The target is a glutamine amidotransferase from Corynebacterium.

Target sequence: MADNDLSTIVLRHVSFEDAGSWDDLLQPSYVDVGVDFPPGPLEADLLVVMGGPVNAEDGDYPYLADEIELIRSRHAAGRPVLGVCLGAQLLALALGGRVIPSAGPMQIGWSPVTLTDAGASGPLRALEDRPVLHWHGDRVELPVGAAAAAAGVQRLAYDDDTPVQAFRSNHALGLQFHPEIDPEAFEKWLIGHHTDLERYDVDVDGLRAQTAELAPRLVGPSRKMVVDWVRSVGLID

Starting minibinder: MSKEDEEEVKELFKKIKELRKKVKELQDKGLIVSDEFIELFKLLKKLYDRVVKIMGEEAIDLMIRAFK

The predicted pose of the binder on its target:
């Protein structure tokens, strides 16, 4: 089974934060959260939840609470979930964790994450020592205690700014950074997130140049990470 | 827990503080694919791994907070 017989649904919150460099790999059906009718929790082999510019618990977007419940139900049923940035935060909330503001300014830019032993022993090893794109103002706090341990809740990565850069729970994986970034679409991010860039005085020309250099180098390792993870949760051989 | 472990952790924290400063300087200059950055980042990871082995994963949150 080398073909893409895998059914994938991608939950999208803003048009330009799509599956990126994973799109042709996963060939997903897109669901625009807040616009399209939501999927059932058991629908598709794989559910991928993308990022977005809203806070995970923003009451102006009440469908985010429904999305958290969808993820919770799917996870309880043992069905795989991959969350990216906002999607990782929604996943953490579904697991009983918290989402709180980062201690400092938004983390915007390129840097590597530090893998824990658990992270380095699994699919994330494909990203070891490789810069990834960061673009977030909130961070995850994972649930703790016996119930969290029984659900396999585990930190996989961290860095000097963010204590939880990646985590897992059974067949769920959360990534606070953006391994999916498409080098050819990055200008959409610069336009779509312009208020973040203005607010934090980001060197936009520098970020554009650094992304032009680094994003193409990330595509291969990022796709390998996804394939290895999909295999690890039993969806392919 | 042992006195040897406590002394090792003290030395590790001192080295970590020094390395974090240098790594941050290179990162702020955008030099994150340079040979120097890669070598320092790998060394820092080894020091972090050793602290985690001695003190457990709760040390990760302590180290991040202590360097701020």
């Amino acid at each position: 089974m080398a073909d893409n017989d895998l059914s994938t649904i991608v939950l999208r919150h803003v048009s330009f934060e799509d599956a990126g460099s994973w799109d042709d790999l996963l060939q997903p059906s897109y669901v625009d959260v807040g616009v399209d009718f939501p999927p059932g929790p058991l629908e598709a082999d794989l559910l991928v939840v993308m990022g977005g510019p809203v806070n995970a618990e923003d009451g102006d977007y009440p469908y985010l609470a429904d999305e958290i419940e969808l993820i919770r139900s799917r996870h309880a049923a043992g069905r795989p979930v991959l969350g990216v940035c906002l999607g990782a935060q929604l996943l953490a909330l579904a697991l009983g964790g918290r989402v709180i503001p980062s201690a400092g300014p938004m983390q915007i830019g390129w840097s590597p994450v530090t893998l824990t032993d658990a992270g380095a022993s699994g699919p994330l090893r494909a990203l070891e020592d490789r810069p990834v794109l960061h673009w977030h103002g909130d961070r995850v706090e994972l649930p703790v205690g016996a119930a969290a341990a029984a659900a396999g809740v585990q930190r996989l990565a961290y860095d000097d700014d963010t204590p939880v850069q990646a985590f897992r729970s059974n067949h769920a994986l959360g990534l606070q950074f953006h391994p999916e970034i498409d080098p050819e679409a990055f200008e959409k991010w610069l336009i779509g997130h312009h208020t973040d860039l203005e607010r934090y005085d980001v060197d936009v020309d520098g970020l554009r140049a650094q992304t032009a250099e680094l994003a193409p180098r990330l595509v291969g390792p990022s796709r390998k990470m996804v394939v290895d993870w999909v295999r690890s949760v039993g969806l392919i051989d | 827990m042992s006195k040897e472990d406590e002394e090792e952790v003290k030395e590790l924290f001192k080295k970590i503080k020094e390395l974090r400063k240098k790594v941050k300087e290179l990162q702020d200059k955008g030099l994150i694919v340079s040979d120097e950055f890669i070598e320092l980042f790998k060394l820092l990871k080894k020091l972090y791994d050793r602290v985690v082995k001695i003190m457990g994963e709760e040390a990760i949150d302590l180290m991040i907070r202590a360097f701020k």

All structures and binding effects described here are computed predictions, and none has been measured in an experiment.

## Y48A

What happens when Y48A trims a tyrosine from the binder's second helix? Predicted binding is weaker. Y48 rests against target Y158 and hydrogen-bonds to target D160, whereas alanine loses the bond and hardly reaches Y158. The starting design remains the template, the best design so far and the basis for the next variant.

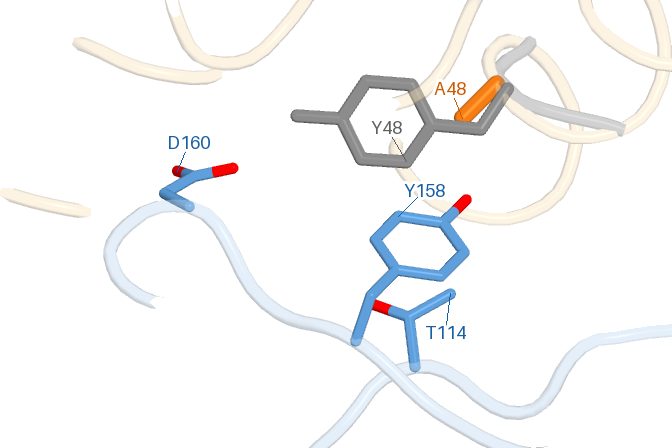
Y48A near target T114, Y158 and D160, with the old side chain gray, the new one orange and target residues blue. Each close-up shows one of several predicted models, with close polar atoms joined by dashes; the text goes by what most predictions agree on, which may be fewer bonds.

## Y48L

How does leucine fare there, in Y48L? It is predicted to weaken binding greatly. Like alanine, it only grazes target Y158 and offers D160 no hydrogen bond. The contacts don't explain why it costs more.

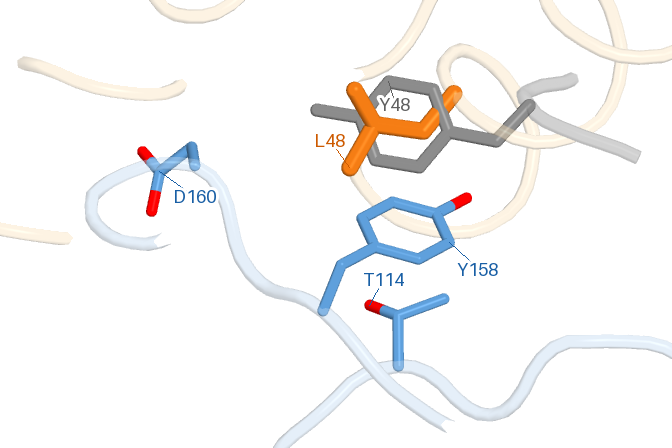
Y48L beside target T114, Y158 and D160.

## L44F and K45N

What about changing two second-helix neighbors with L44F and K45N? The pair is expected to hurt. F44 settles against target D160, and N45 hydrogen-bonds to target T114 and the V113 backbone. However, binder I32 loses its hold on target P131 and L214, which may outweigh those gains.

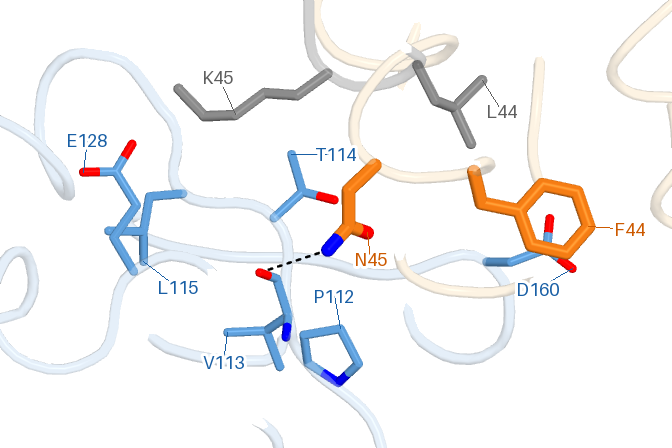
L44F and K45N with target P112, V113, T114 and D160.

## F37I and K42G

What do F37I and K42G do on the same helix? Predicted binding is far weaker, and the variant has no reliable placement on the target. In the template, F37 lies against target P112 and K42 against target D129. Losing the ring or loosening the helix with glycine could each be responsible.

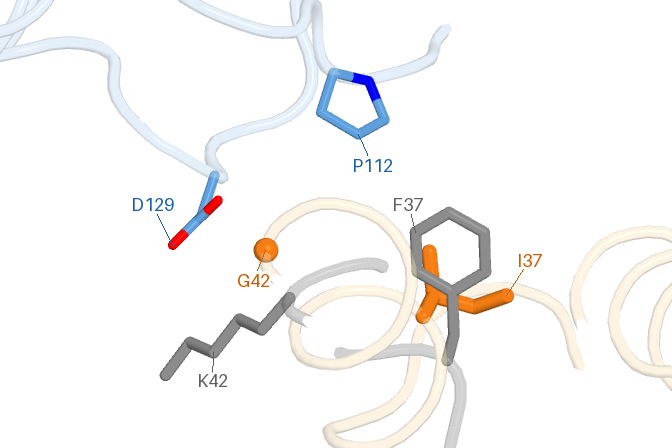
F37I and K42G overlaid on the template's pose, near target P112 and D129.

## E57D and I64Y

How do E57D and I64Y play out on the third helix? Together they are predicted to strengthen binding greatly, and both enter the template.

D57 keeps the salt bridge to target R155 and adds a backbone hydrogen bond. Where I64 touched target D160 and P163, Y64 spreads across R139, D161 and P163, hydrogen-bonding to R139 and the A103 backbone. A broad ring with a polar tip plausibly suits this partly charged surface, though neither substitution is tested alone.

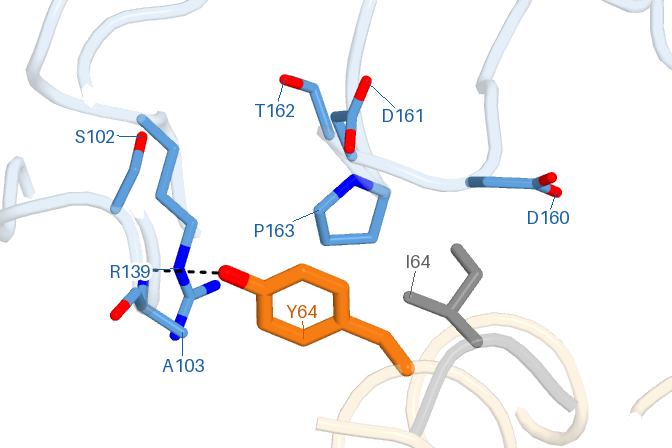
I64Y among target A103, R139, D160, D161 and P163.

## K45R and Y48A

What if K45R accompanies Y48A on this template? Predicted binding is about the same. R45 stays against target T114 and trades a hydrogen bond to the L115 backbone for salt bridges with target E128 and D129. These may offset the lost tyrosine contacts, or Y48 may matter less in this template. Neither substitution is kept.

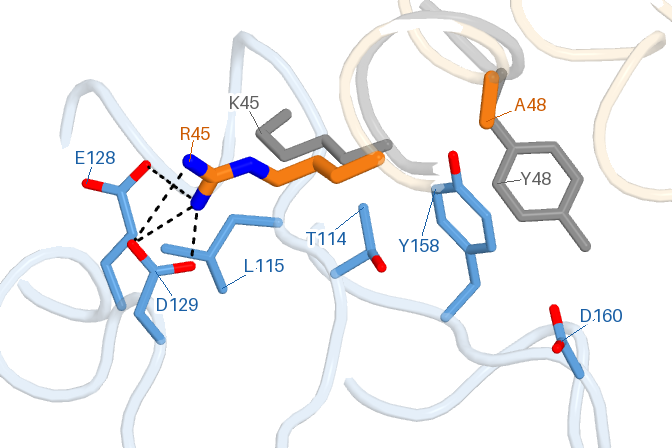
K45R and Y48A with target T114, E128, D129, Y158 and D160.

## K45W and I60W

What comes of two tryptophans, K45W and I60W? They are expected to hurt badly, leaving the binder's position uncertain. K45 normally meets target T114 and L115, while I60 nestles among target R155, Y158 and P163. One or both sites may lack room for so large a ring.

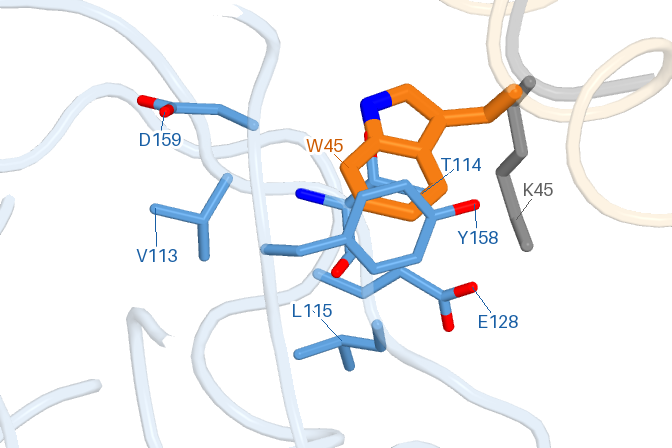
K45W placed in the template's pose, near target T114, L115 and Y158.

## Q27K

Does Q27K, on the first helix, make a difference? It is predicted to strengthen binding and joins the template. Lysine keeps glutamine's contact with target S111 and adds a salt bridge to target D161. A positive charge probably suits this acidic loop, even though binder I32 slips away from target L214.

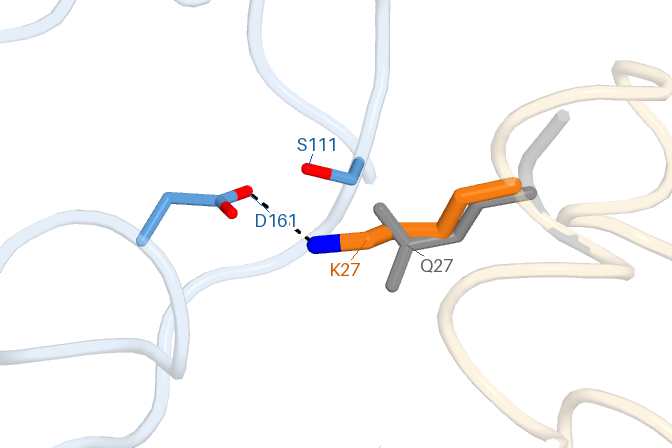
Q27K beside target S111 and D161.

## K27Y and L44H

How does the template respond to K27Y with L44H? Predicted binding is weaker. H44 gains a hydrogen bond to target D160, but Y27 gives up the bridge to target D161 while still touching S111. The binder also shifts, and its G30 loses a backbone hydrogen bond to target Q210, so several causes are possible.

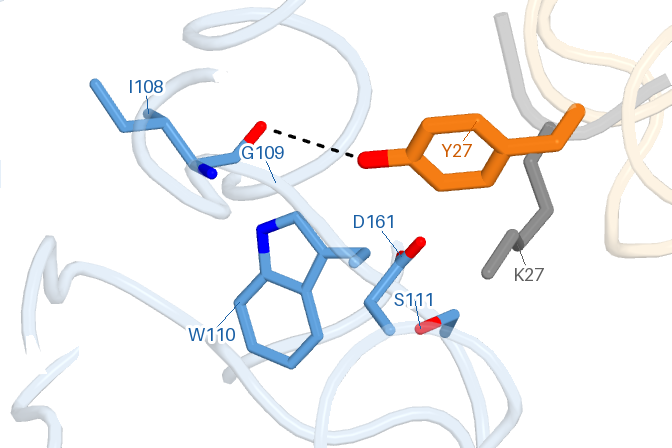
K27Y near target W110, S111 and D161.

## Y48A and Y64F

What if both interface tyrosines change, through Y48A and Y64F? Predicted binding holds roughly steady, and the template stays. F64 loses the hydrogen bonds to target A103 and R139 but still covers R139, D161 and P163. That suggests the ring matters more than its hydroxyl. A48 again sheds most of the tyrosine's contacts, here with no evident net cost.

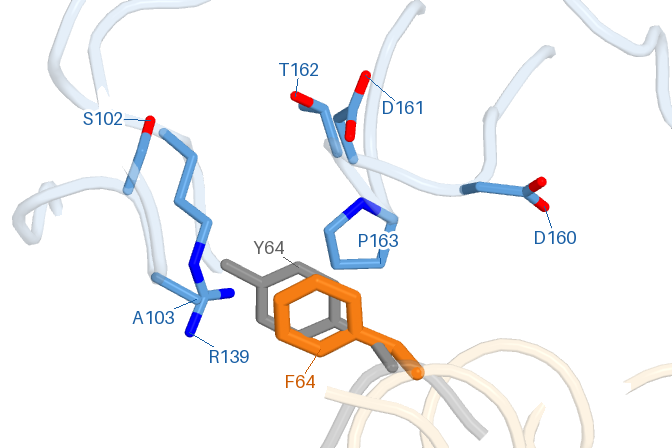
Y64F among target A103, R139, D161 and P163.

## V33E

What does V33E do in the loop after the binder's first helix? It is predicted to weaken binding sharply, and no dependable pose emerges. Valine only brushes target P131 and L214, but both are nonpolar. A carboxylate there would probably shed water without finding a partner.

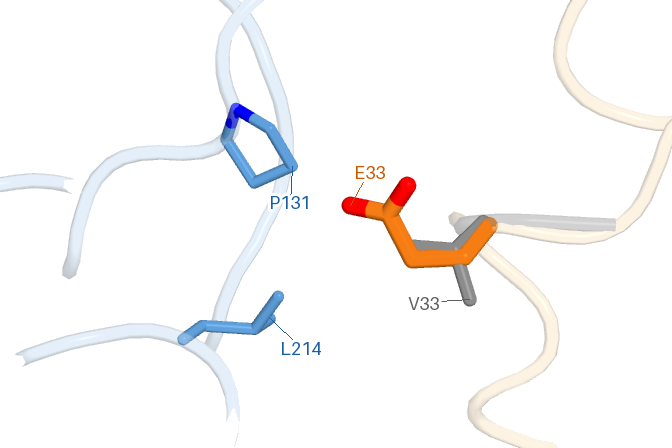
V33E superimposed on the template's pose, beside target P131 and L214.

## F41L and D61E

How about F41L on the second helix and D61E on the third? Predicted binding is much weaker, which the contacts don't readily explain. L41 still touches target P112, and E61 keeps the bridge to target R155 while adding one to R139. The lost aromatic surface, or E61's approach to negatively charged target E141, might contribute.

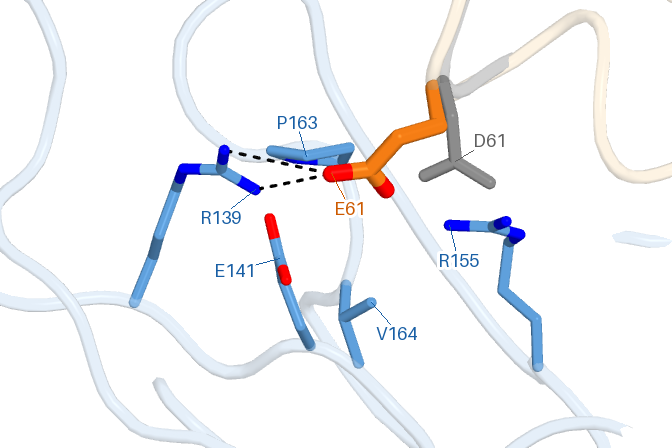
D61E with target R139, E141, R155 and P163.

## I32L and K68M

Do the loop substitutions I32L and K68M matter? They leave predicted binding essentially unchanged and are not adopted. Leucine preserves the contacts with target W110 and P131, while position 68 swaps a bridge to target D161 for contact with A103. Binder K27 also loses its D161 bridge, so that pairing appears dispensable here.

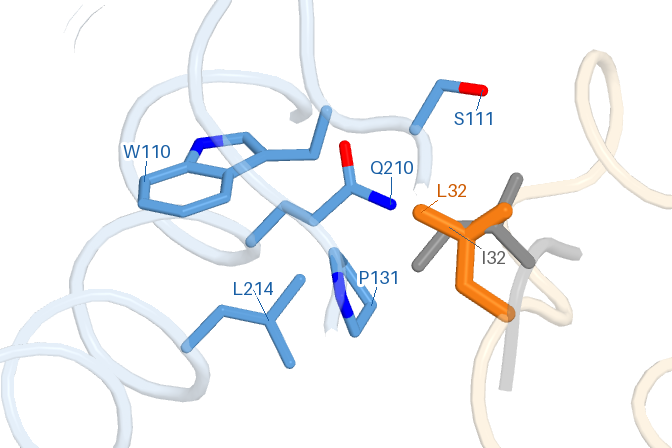
I32L near target W110, P131 and L214.

## K17R

What is the effect of K17R on the first helix? It is expected to neither help nor hurt, and K17 stays. The charge is conserved, and neither side chain makes lasting contact with the target.

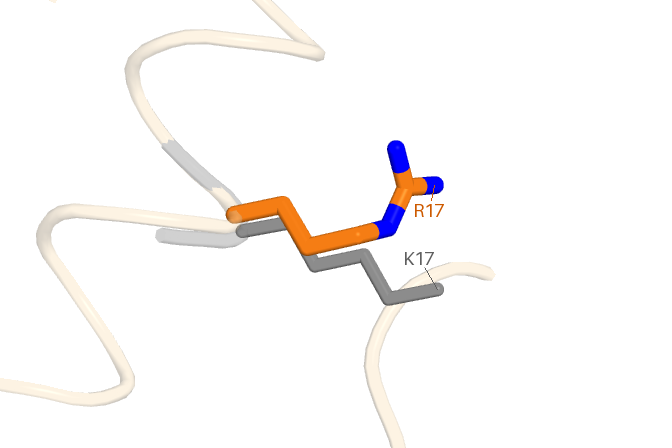
K17R, with no target residue near enough to show.

## L44K

What happens when L44K puts a charge on the second helix? Predicted binding is stronger, and this variant becomes the template. Leucine scarcely reaches target D160, but lysine lies against it and forms a salt bridge. That pairing apparently outweighs the loss of hydrogen bonds from binder Y48 to D160 and from binder G30 to target Q210.

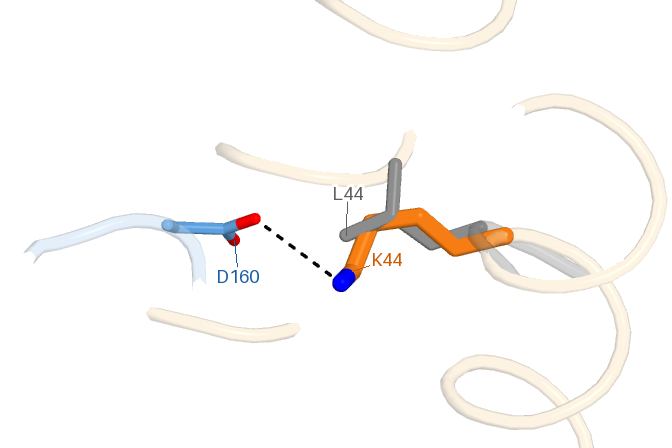
L44K beside target D160.

## Y64R

How does arginine compare with tyrosine in Y64R? It is expected to hurt severely, with no convincing bound arrangement. The substitution removes the ring that covers target R139, D161 and P163, and its positive charge may be repelled by R139.

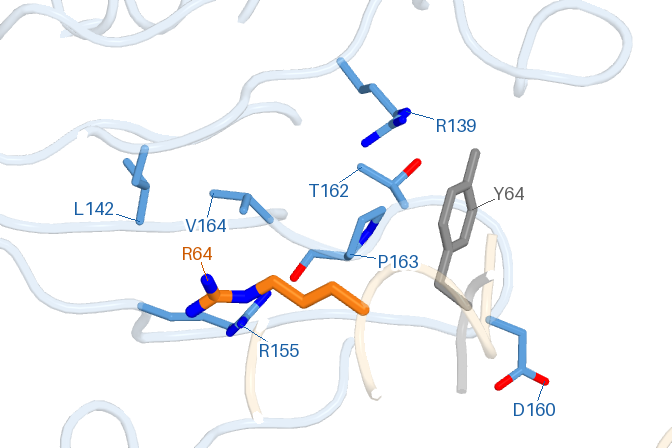
Y64R overlaid on the template's pose, near target R139, R155 and P163.

## R20E and Y64R

And if R20E, on the first helix, joins Y64R? Predicted binding is again far weaker, and the pose is unresolved. R20 bridges to target D160, which glutamate would likely repel. Since Y64R alone has a large effect, R20E's share is unknown.

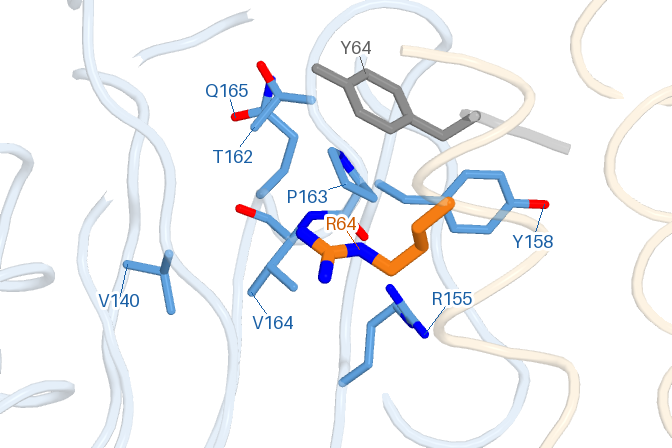
Y64R from the double variant, set in the template's pose near target R155, Y158 and P163.

## What this target wants

The best design carries Q27K, L44K, E57D and I64Y. Its predicted binding is far stronger than the starting design's, and its interface is modelled with confidence.

Final sequence: MSKEDEEEVKELFKKIKELRKKVKELKDKGLIVSDEFIELFKLKKKLYDRVVKIMGDEAIDLMYRAFK

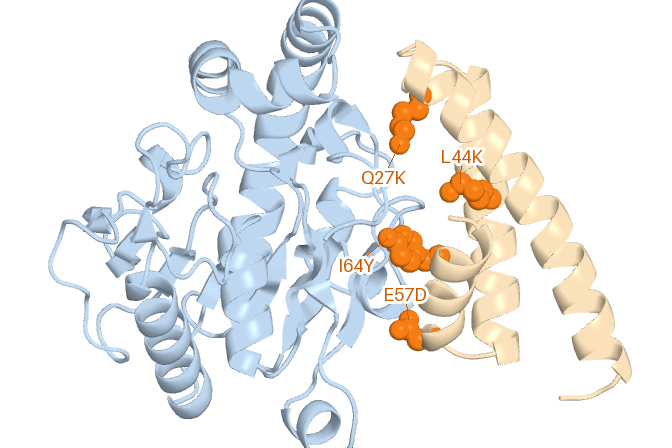
The final complex, with the target pale blue, the binder pale orange and the substituted side chains as orange spheres.

The predictions favor matching charges on two patches. Positive binder residues R20, K27 and K44 face target D160 and D161, while negative binder residues D57 and D61 face target R155. They also favor an aromatic ring at binder position 64, over target R139 and P163, where phenylalanine appears able to stand in for tyrosine.

Nonpolar contacts complete the modelled interface: binder I32 on target W110, P131 and L214, binder F37 and F41 on target P112, and binder I60 and Y48 on target Y158. Position 32 seems to accept leucine, and Y48 matters most clearly in the starting design.

The predictions argue against glutamate at binder position 33, leucine at 48 and arginine at 64. On the less certain evidence of paired substitutions, they also discourage shrinking F37 or F41, glycine at 42, tryptophan at 45 or 60, and glutamate at 61.